# Binding the strand edge of a gar galectin

An exposed β-strand poses a particular chemical problem. Its backbone offers hydrogen bonds in a fixed geometry, while the surrounding side chains mix greasy surface with charges that are costly to take out of water. The target here was such a site on a galectin from Lepisosteidae, the gars, and the binder was a 90-residue minibinder.

Target sequence: MSEVCVRNLAFKAGQTMKVKAAINSDASCFSINIGHSENDLALHFNPRFNAHGDSNTIVCNSRQGGAWGSEQRESVFPFQAGETFKVYITHNKDSFQVKLPDGNVVTFPNRHGDDMYNYFHMDGNAKFVSIKVD

Starting binder: MSKKEKKKKKKRKKRVKKLVKEAVKLDLKELKEKGISESEIFAKEPRITLYDSHLRQVLDDDDIDEWFKDYIEAWEKRYKELKKEFEKKQ

Modelled complex:
Amino acid sequence: MSEVCVRNLAFKAGQTMKVKAAINSDASCFSINIGHSENDLALHFNPRFNAHGDSNTIVCNSRQGGAWGSEQRESVFPFQAGETFKVYITHNKDSFQVKLPDGNVVTFPNRHGDDMYNYFHMDGNAKFVSIKVD
Amino acid sequence: MSKKEKKKKKKRKKRVKKLVKEAVKLDLKELKEKGISESEIFAKEPRITLYDSHLRQVLDDDDIDEWFKDYIEAWEKRYKELKKEFEKKQ
Repeated sequence: MSEVCVRNLAFKAGQTMKVKAAINSDASCFSINIGHSENDLALHFNPRFNAHGDSNTIVCNSRQGGAWGSEQRESVFPFQAGETFKVYITHNKDSFQVKLPDGNVVTFPNRHGDDMYNYFHMDGNAKFVSIKVD
Repeated sequence: MSKKEKKKKKKRKKRVKKLVKEAVKLDLKELKEKGISESEIFAKEPRITLYDSHLRQVLDDDDIDEWFKDYIEAWEKRYKELKKEFEKKQ
């Protein structure tokens, strides 16, 4: 499965990033990654169906200088293998907000604290469909 | 699909193919400048890279999902062509 990376796409505080993707029928996990580079991620949004010792758990983290921060786990998991989904992501100085397919919002601290990010990549067992920043 | 829709889709694919040729060339040049050999590059599944400057070429009346689909397919096809050319030289 080919990974997709989008470079130099400015995502400013207050804008909404819409990501659409199709989850593989046998998916173990996937991730949506926003930051400055693969080693400097302000948001690593990682739904895990069965991966890394987790079952049906959304895990969020950050990465700074190649080092992962503290993991945050969510109590909701509105993803199904084989499903095409949309998520809507925004950020401000304090946090990222990820609006999930069921309408729940995951909030994750903006540990980098920047007001613009220009790097996106998608990993794992979901096929990228489209991205748009408004 | 109507004749008008077929013509529009053909024009989109042509535009996308041109953008992809540029993007693949830039991606491979960057990897080579980082000291990654062509053998290493072509041994792996490609990471499809899109640039904001190319995304700005999406037209208002394009279906954005179809645009990305065309881009990804063109990218993979171009990558395979370059891999085949590399293998002929070995």

Every structure and binding effect described here was predicted by computer, not measured.

At the start, the binder's short strand, I48 to Y51, paired with target E3 through R7, and its fourth helix lay against target F128 through I131. Each step edited the working design, meaning the best one so far.

## The end of the strand and the neighboring helix

Step 1 combined K9R and D52L. Binder K9 had no lasting contact with the target, while D52 made a backbone hydrogen bond to target R7 and rested against N8 and L9. When the pair was introduced, predicted binding declined, and the edits were dropped. L52 still touched N8 and L9, but the backbone bond disappeared, as did binder Y51's contact with R7. R9 made no contact, which cast suspicion on position 52 without isolating it.

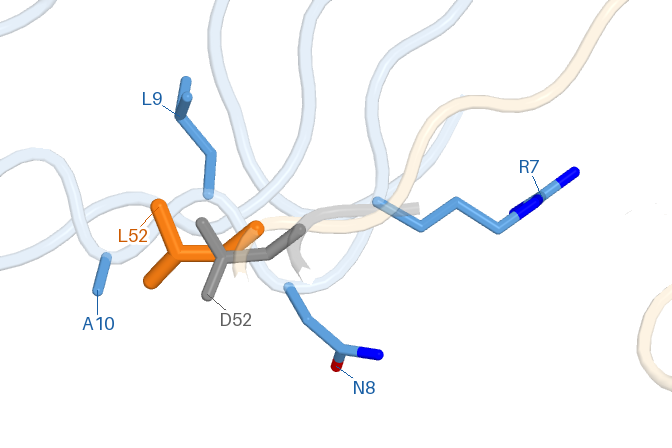
D52L beside target R7, N8, L9 and A10, with the old side chain gray, the new one orange and target residues blue. In every panel, a dashed line is a polar contact in that particular model; the description keeps to bonds found in a majority of the models.

Step 2 paired P46N with D65L. Binder P46 only grazed target S2 and E3, whereas D65 formed a salt bridge with target K20, hydrogen-bonded to S130 and touched V129. With both edits present, predicted binding fell sharply, and they were discarded. No reliable bound arrangement emerged. Leucine cannot replace the aspartate's polar bonds, but losing proline's rigidity could also have mattered.

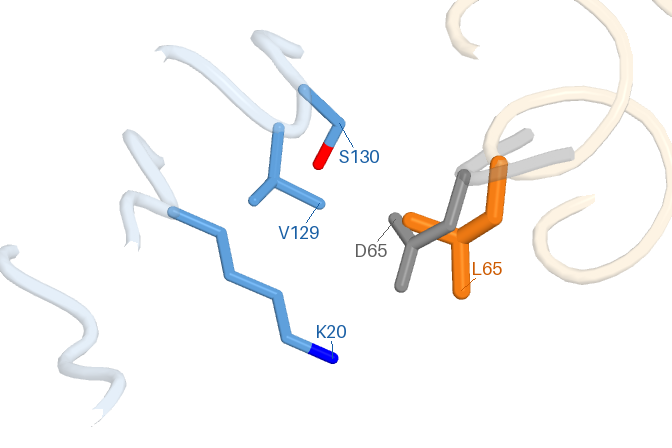
D65L with target K20, V129 and S130.

Step 3 tried D52L alone, replacing the aspartate that met target R7, N8 and L9. The computed verdict was unfavorable, so D52 stayed. The leucine merely brushed R7 through A10, and both the backbone bond and binder Y51's contact with R7 were lost again. This edit was thus enough to hurt without K9R, perhaps because leucine suited the polar surroundings poorly.

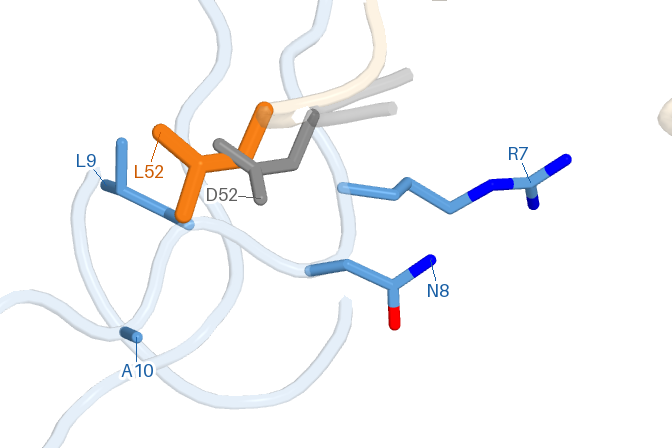
D52L with target R7 through A10.

Step 4 made Y79W, at a fourth-helix position with no persistent target contact. The prediction was for essentially no change in binding, and the edit was not kept. Tryptophan did not engage the target either, so its larger ring apparently had nothing to offer there.

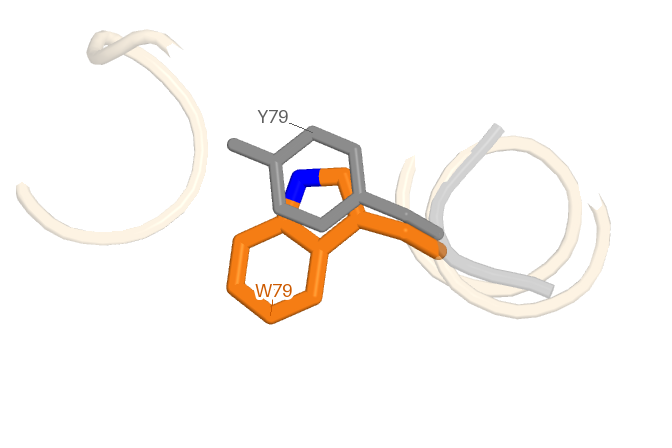
Y79W, with no target residue close enough to draw.

Step 5 tried D52V, again replacing the residue bonded to target R7's backbone. Judged against the working design, it gave much weaker predicted binding and was rejected. Valine touched target N8 and L9 but lost the backbone bond, and binder Y51 left R7. Position 52 lay in a helical stretch, where valine's β-branching may have been an extra burden, although the contacts did not explain why it fared worse than leucine.

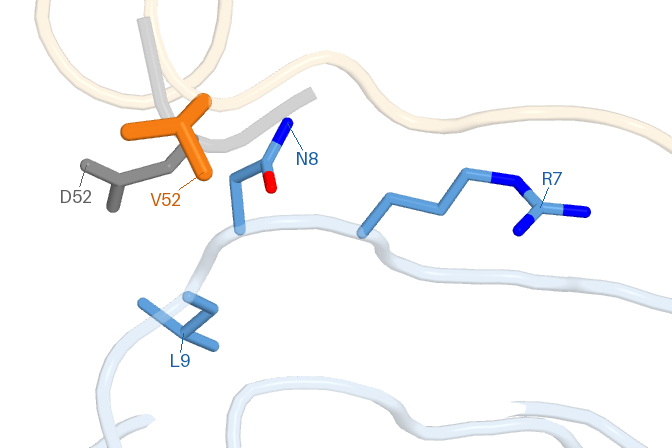
D52V beside target R7, N8 and L9.

## The paired strand and its surroundings

Step 6 combined L50K and Y51R. Binder L50 made backbone hydrogen bonds with target C5 and R7 and lay against V6, while Y51 leaned on R7. When these edits were introduced, predicted binding dropped steeply, and neither was kept. The complex could no longer be modelled with confidence. A charge against a valine and an arginine beside another arginine were both plausible causes.

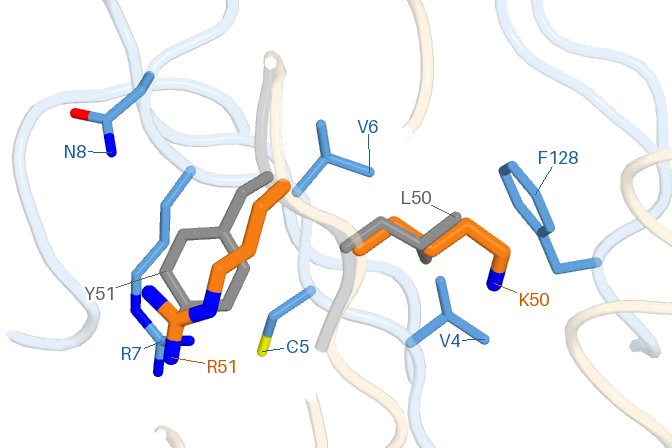
L50K and Y51R with target V4 through N8 and F128.

Step 7 made I36L in a binder loop that had no regular contact with the target. In its presence, computed binding appeared unaffected, and I36 remained. Leucine also stayed clear of the target, as might be expected of so conservative a swap.

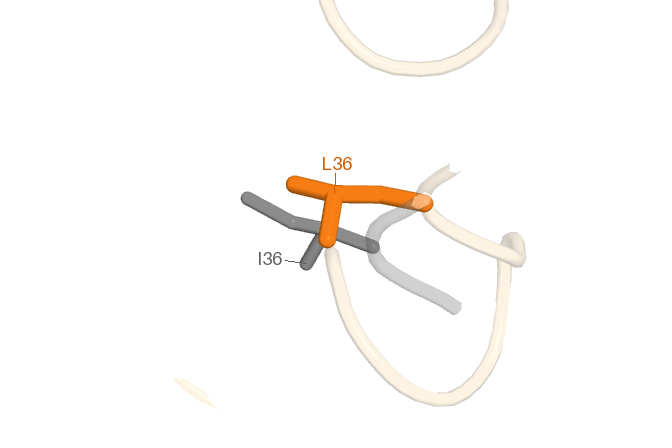
I36L, with no target residue near enough to show.

Step 8 paired I48V with I64D. Binder I48 touched target S2 and made backbone bonds to E3 and C5, while I64 skimmed S130 and I131. The predicted verdict was neutral, and the working design stood. V48 preserved the backbone bonds and touched target V4, while D64 only brushed K132. With the strand pairing intact, neither isoleucine seemed essential.

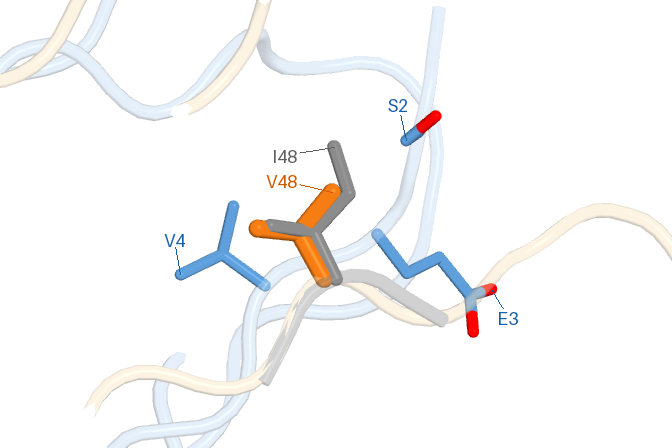
I48V beside target S2, E3 and V4.

## The fourth helix

Step 9 combined I72W and E76M. Binder I72 lightly touched target V4 and F128, and E76 hydrogen-bonded to S2. Taking on both was predicted to weaken binding, so they were dropped. Each new side chain only grazed S2. The lost hydrogen bond or a tryptophan too bulky for the spot could have been responsible.

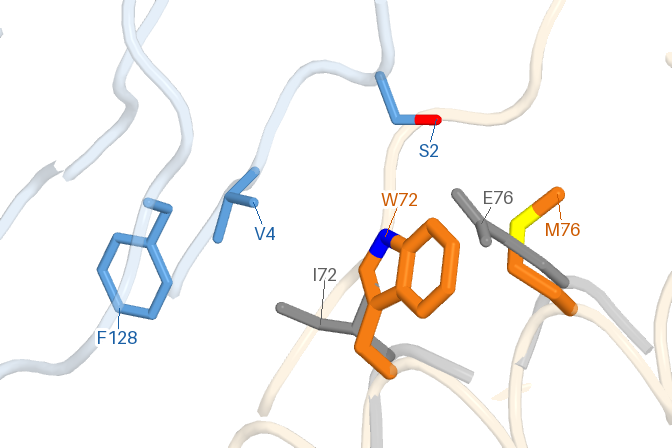
I72W and E76M with target S2, V4 and F128.

Step 10 made D65E and F68W. Binder D65 engaged target K20, V129 and S130, while F68 sat against F128, S130 and I131. Against the working design, the pair diminished predicted binding and was rejected. E65 kept the K20 salt bridge but lost the S130 hydrogen bond. W68 added contact with target V6 and a hydrogen bond to I131's backbone, yet binder D52 lost its bond to R7. The larger side chains may have shifted the binder enough to strain the strand pairing.

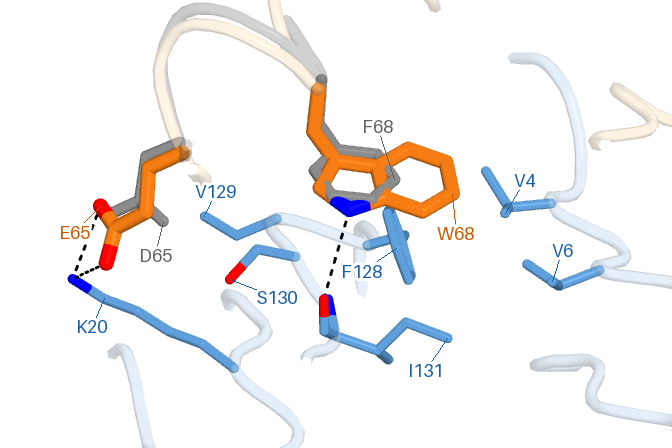
F68W and D65E with target V6, K20 and F128 through I131.

## Outlying positions and the ends of the strand

Step 11 paired D27Q, in the binder's first helix, with D60P, in a loop. Neither aspartate had a sustained target contact. When both were introduced, predicted binding improved, and this became the working design. The new residues made no lasting contact either, but binder E30 gained a salt bridge to target R7. A stiffer loop or altered charge balance might have helped indirectly, and neither edit could be credited alone.

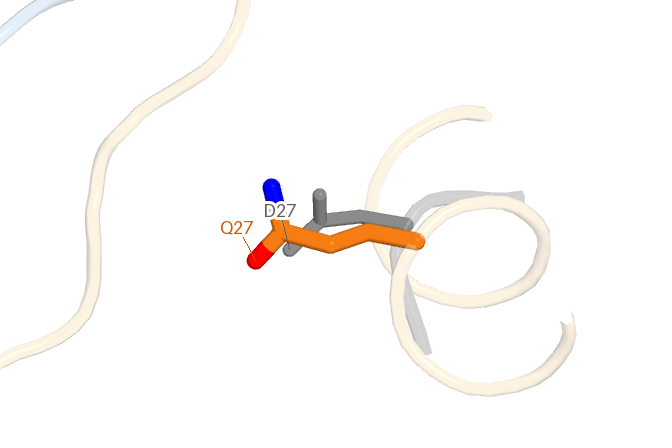
D27Q, with no target residue within drawing range.

Step 12 brought D52L into this background, where D52 still met target R7, N8 and L9. In its presence, modelled binding appeared diminished, and D52 was retained. This time leucine preserved the backbone bond and the N8 and L9 contacts, so losing that bond could not be the whole explanation for its poor showing. The aspartate's charge near target R7 may have contributed something of its own.

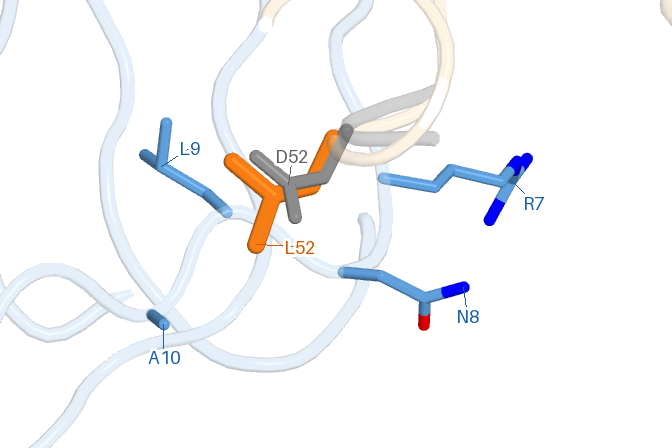
D52L alongside target R7, N8, L9 and A10.

Step 13 combined I48H and Y51Q. Binder I48 now touched target S2 and V4 besides pairing with E3 and C5, and Y51 rested on R7. The computed verdict was unfavorable, so both edits were dropped. H48 kept the pairing and added a hydrogen bond to E3's backbone, while Q51 bonded to target N8 and left R7. The new polar bonds may not have repaid the loss of an aromatic ring against arginine.

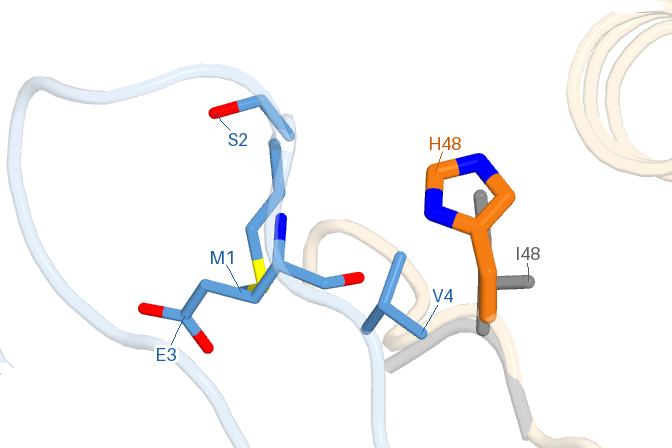
I48H with target M1 through V4.

Step 14 tried I48K alone, at the same position beside target S2 and V4. The predicted result was stronger binding, and K48 joined the working design. Lysine kept the backbone bonds to E3 and C5 and hydrogen-bonded to S2. Next door, binder R47 gained contact and a hydrogen bond with target H121. A flexible, polar-tipped side chain probably suited this end of the target strand, enough to outweigh binder K34 coming near the like-charged target R7.

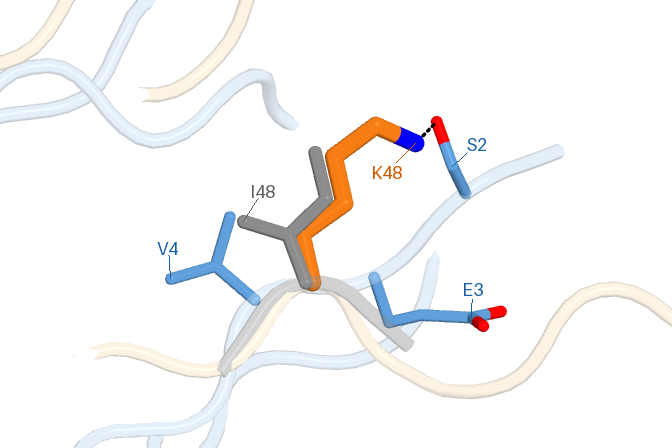
I48K beside target S2, E3 and V4.

Step 15 made R47Y and K48Y. Binder R47 formed salt bridges with target E38 and D123, hydrogen-bonded to H121 and M122's backbone, and touched E3 and C5. K48 bonded to S2, E3 and C5. Compared with the working design, predicted binding was far weaker, and the pair was discarded. Y47 kept only the E3 and C5 contacts, while Y48 touched V4 and lost the bonds to S2 and E3. Dismantling this polar network was the likely cause, though the edits' shares were unresolved.

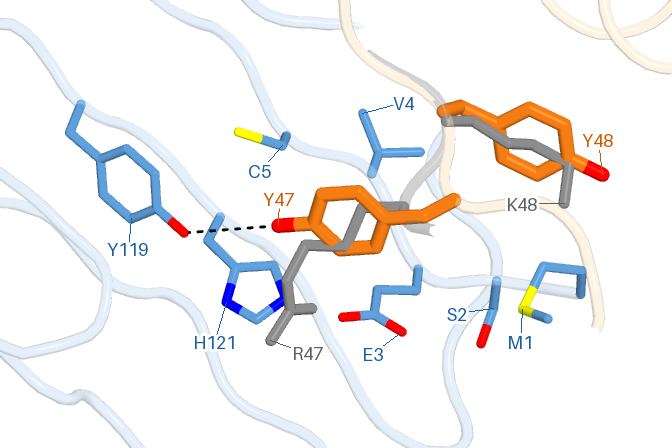
R47Y and K48Y with target M1 through C5, Y119 and H121.

Step 16 paired K48I with R78E, replacing the lysine bonded to target S2 and an arginine with no stable target contact. With these introduced, predicted binding declined, so the working design stayed. I48 preserved the strand pairing but lost the S2 hydrogen bond, and binder R47 traded its bonds to target H121 and M122 for one to Y119. This largely mirrored step 14, although R78E could have contributed.

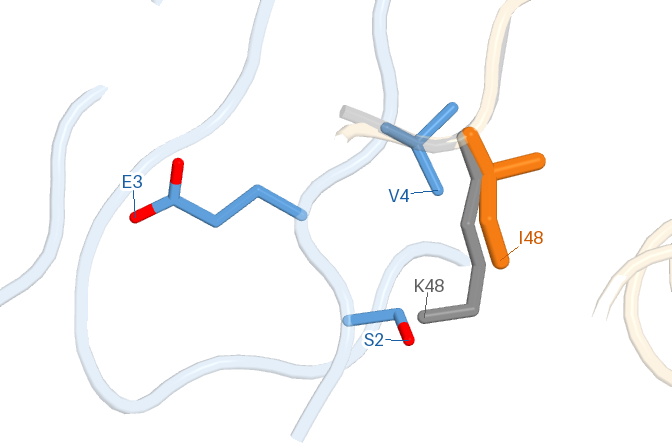
K48I with target S2, E3 and V4.

## The middle of the strand

Step 17 tried L50K alone, replacing the leucine that paired with target C5 and R7 and covered V6. In its presence, predicted binding was greatly diminished, and L50 stayed. As in step 6, no dependable complex emerged. Lysine alone was enough for that, probably because its charge would have been buried against nonpolar surface.

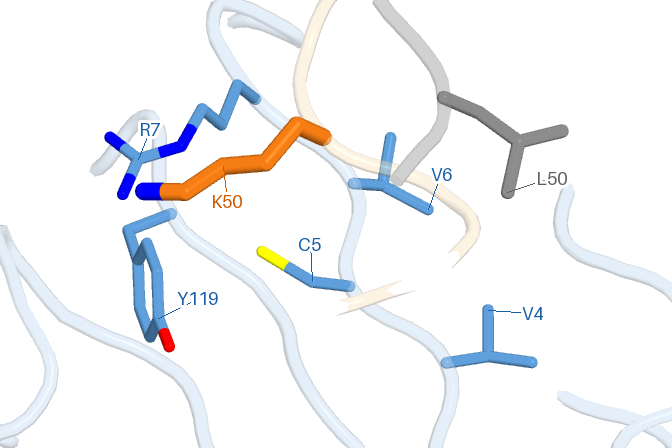
L50K, laid onto the earlier design's pose, with target V4 through R7 and Y119.

Step 18 combined L50M and D52Y. Binder L50 lay against target V6 and D52 against N8 and L9, with both making backbone bonds to the target strand. The computed verdict was neutral, and neither edit was adopted. Those bonds survived, M50 reached target V4, V6 and F128, and Y52 touched L9 and V133. Aspartate was therefore not indispensable at 52, though one edit might have offset a cost of the other.

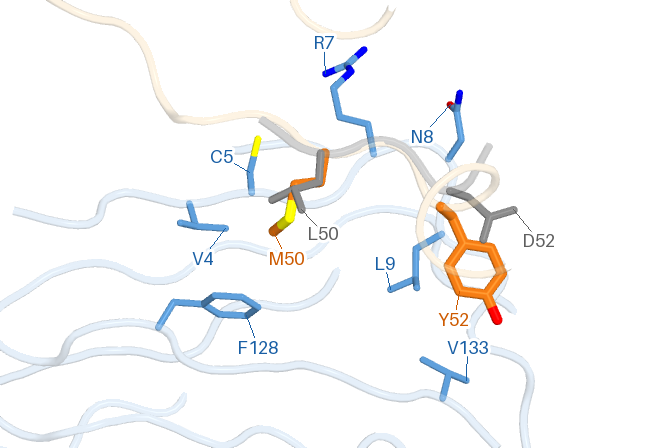
L50M and D52Y with target V4, C5, R7, N8, L9, F128 and V133.

## What the target wants from a binder

The best design came from step 14 and carried D27Q, I48K and D60P. Its predicted binding was far better than the starting design's, and its interface was modelled with confidence.

Final binder: MSKKEKKKKKKRKKRVKKLVKEAVKLQLKELKEKGISESEIFAKEPRKTLYDSHLRQVLPDDDIDEWFKDYIEAWEKRYKELKKEFEKKQ

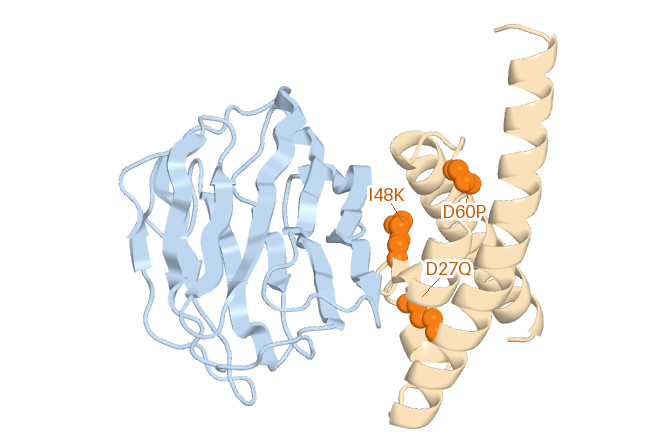
The final complex, with the target pale blue, the binder pale orange and side chains that differ from the start as orange spheres.

The predictions favored a binder strand paired with target E3, C5 and R7 through the backbones of positions 48, 50 and 52. Position 50 needed a nonpolar side chain against target V6, with leucine retained, methionine tolerated alongside D52Y, and lysine to be avoided. Lysine was instead preferred at 48, where it reached target S2. At 52, aspartate did better than leucine and much better than valine.

Evidence for the other contacts came from paired edits and was less certain. It favored binder R47 facing target E38, H121 and D123, an aromatic Y51 against target R7, and a short, acidic D65 between target K20 and S130. Binder F68 and I72 covered the patch around target F128, and neither variant with a tryptophan there helped. Overall, the models favored keeping the strand pairing and its flanking polar bonds over adding hydrophobic bulk.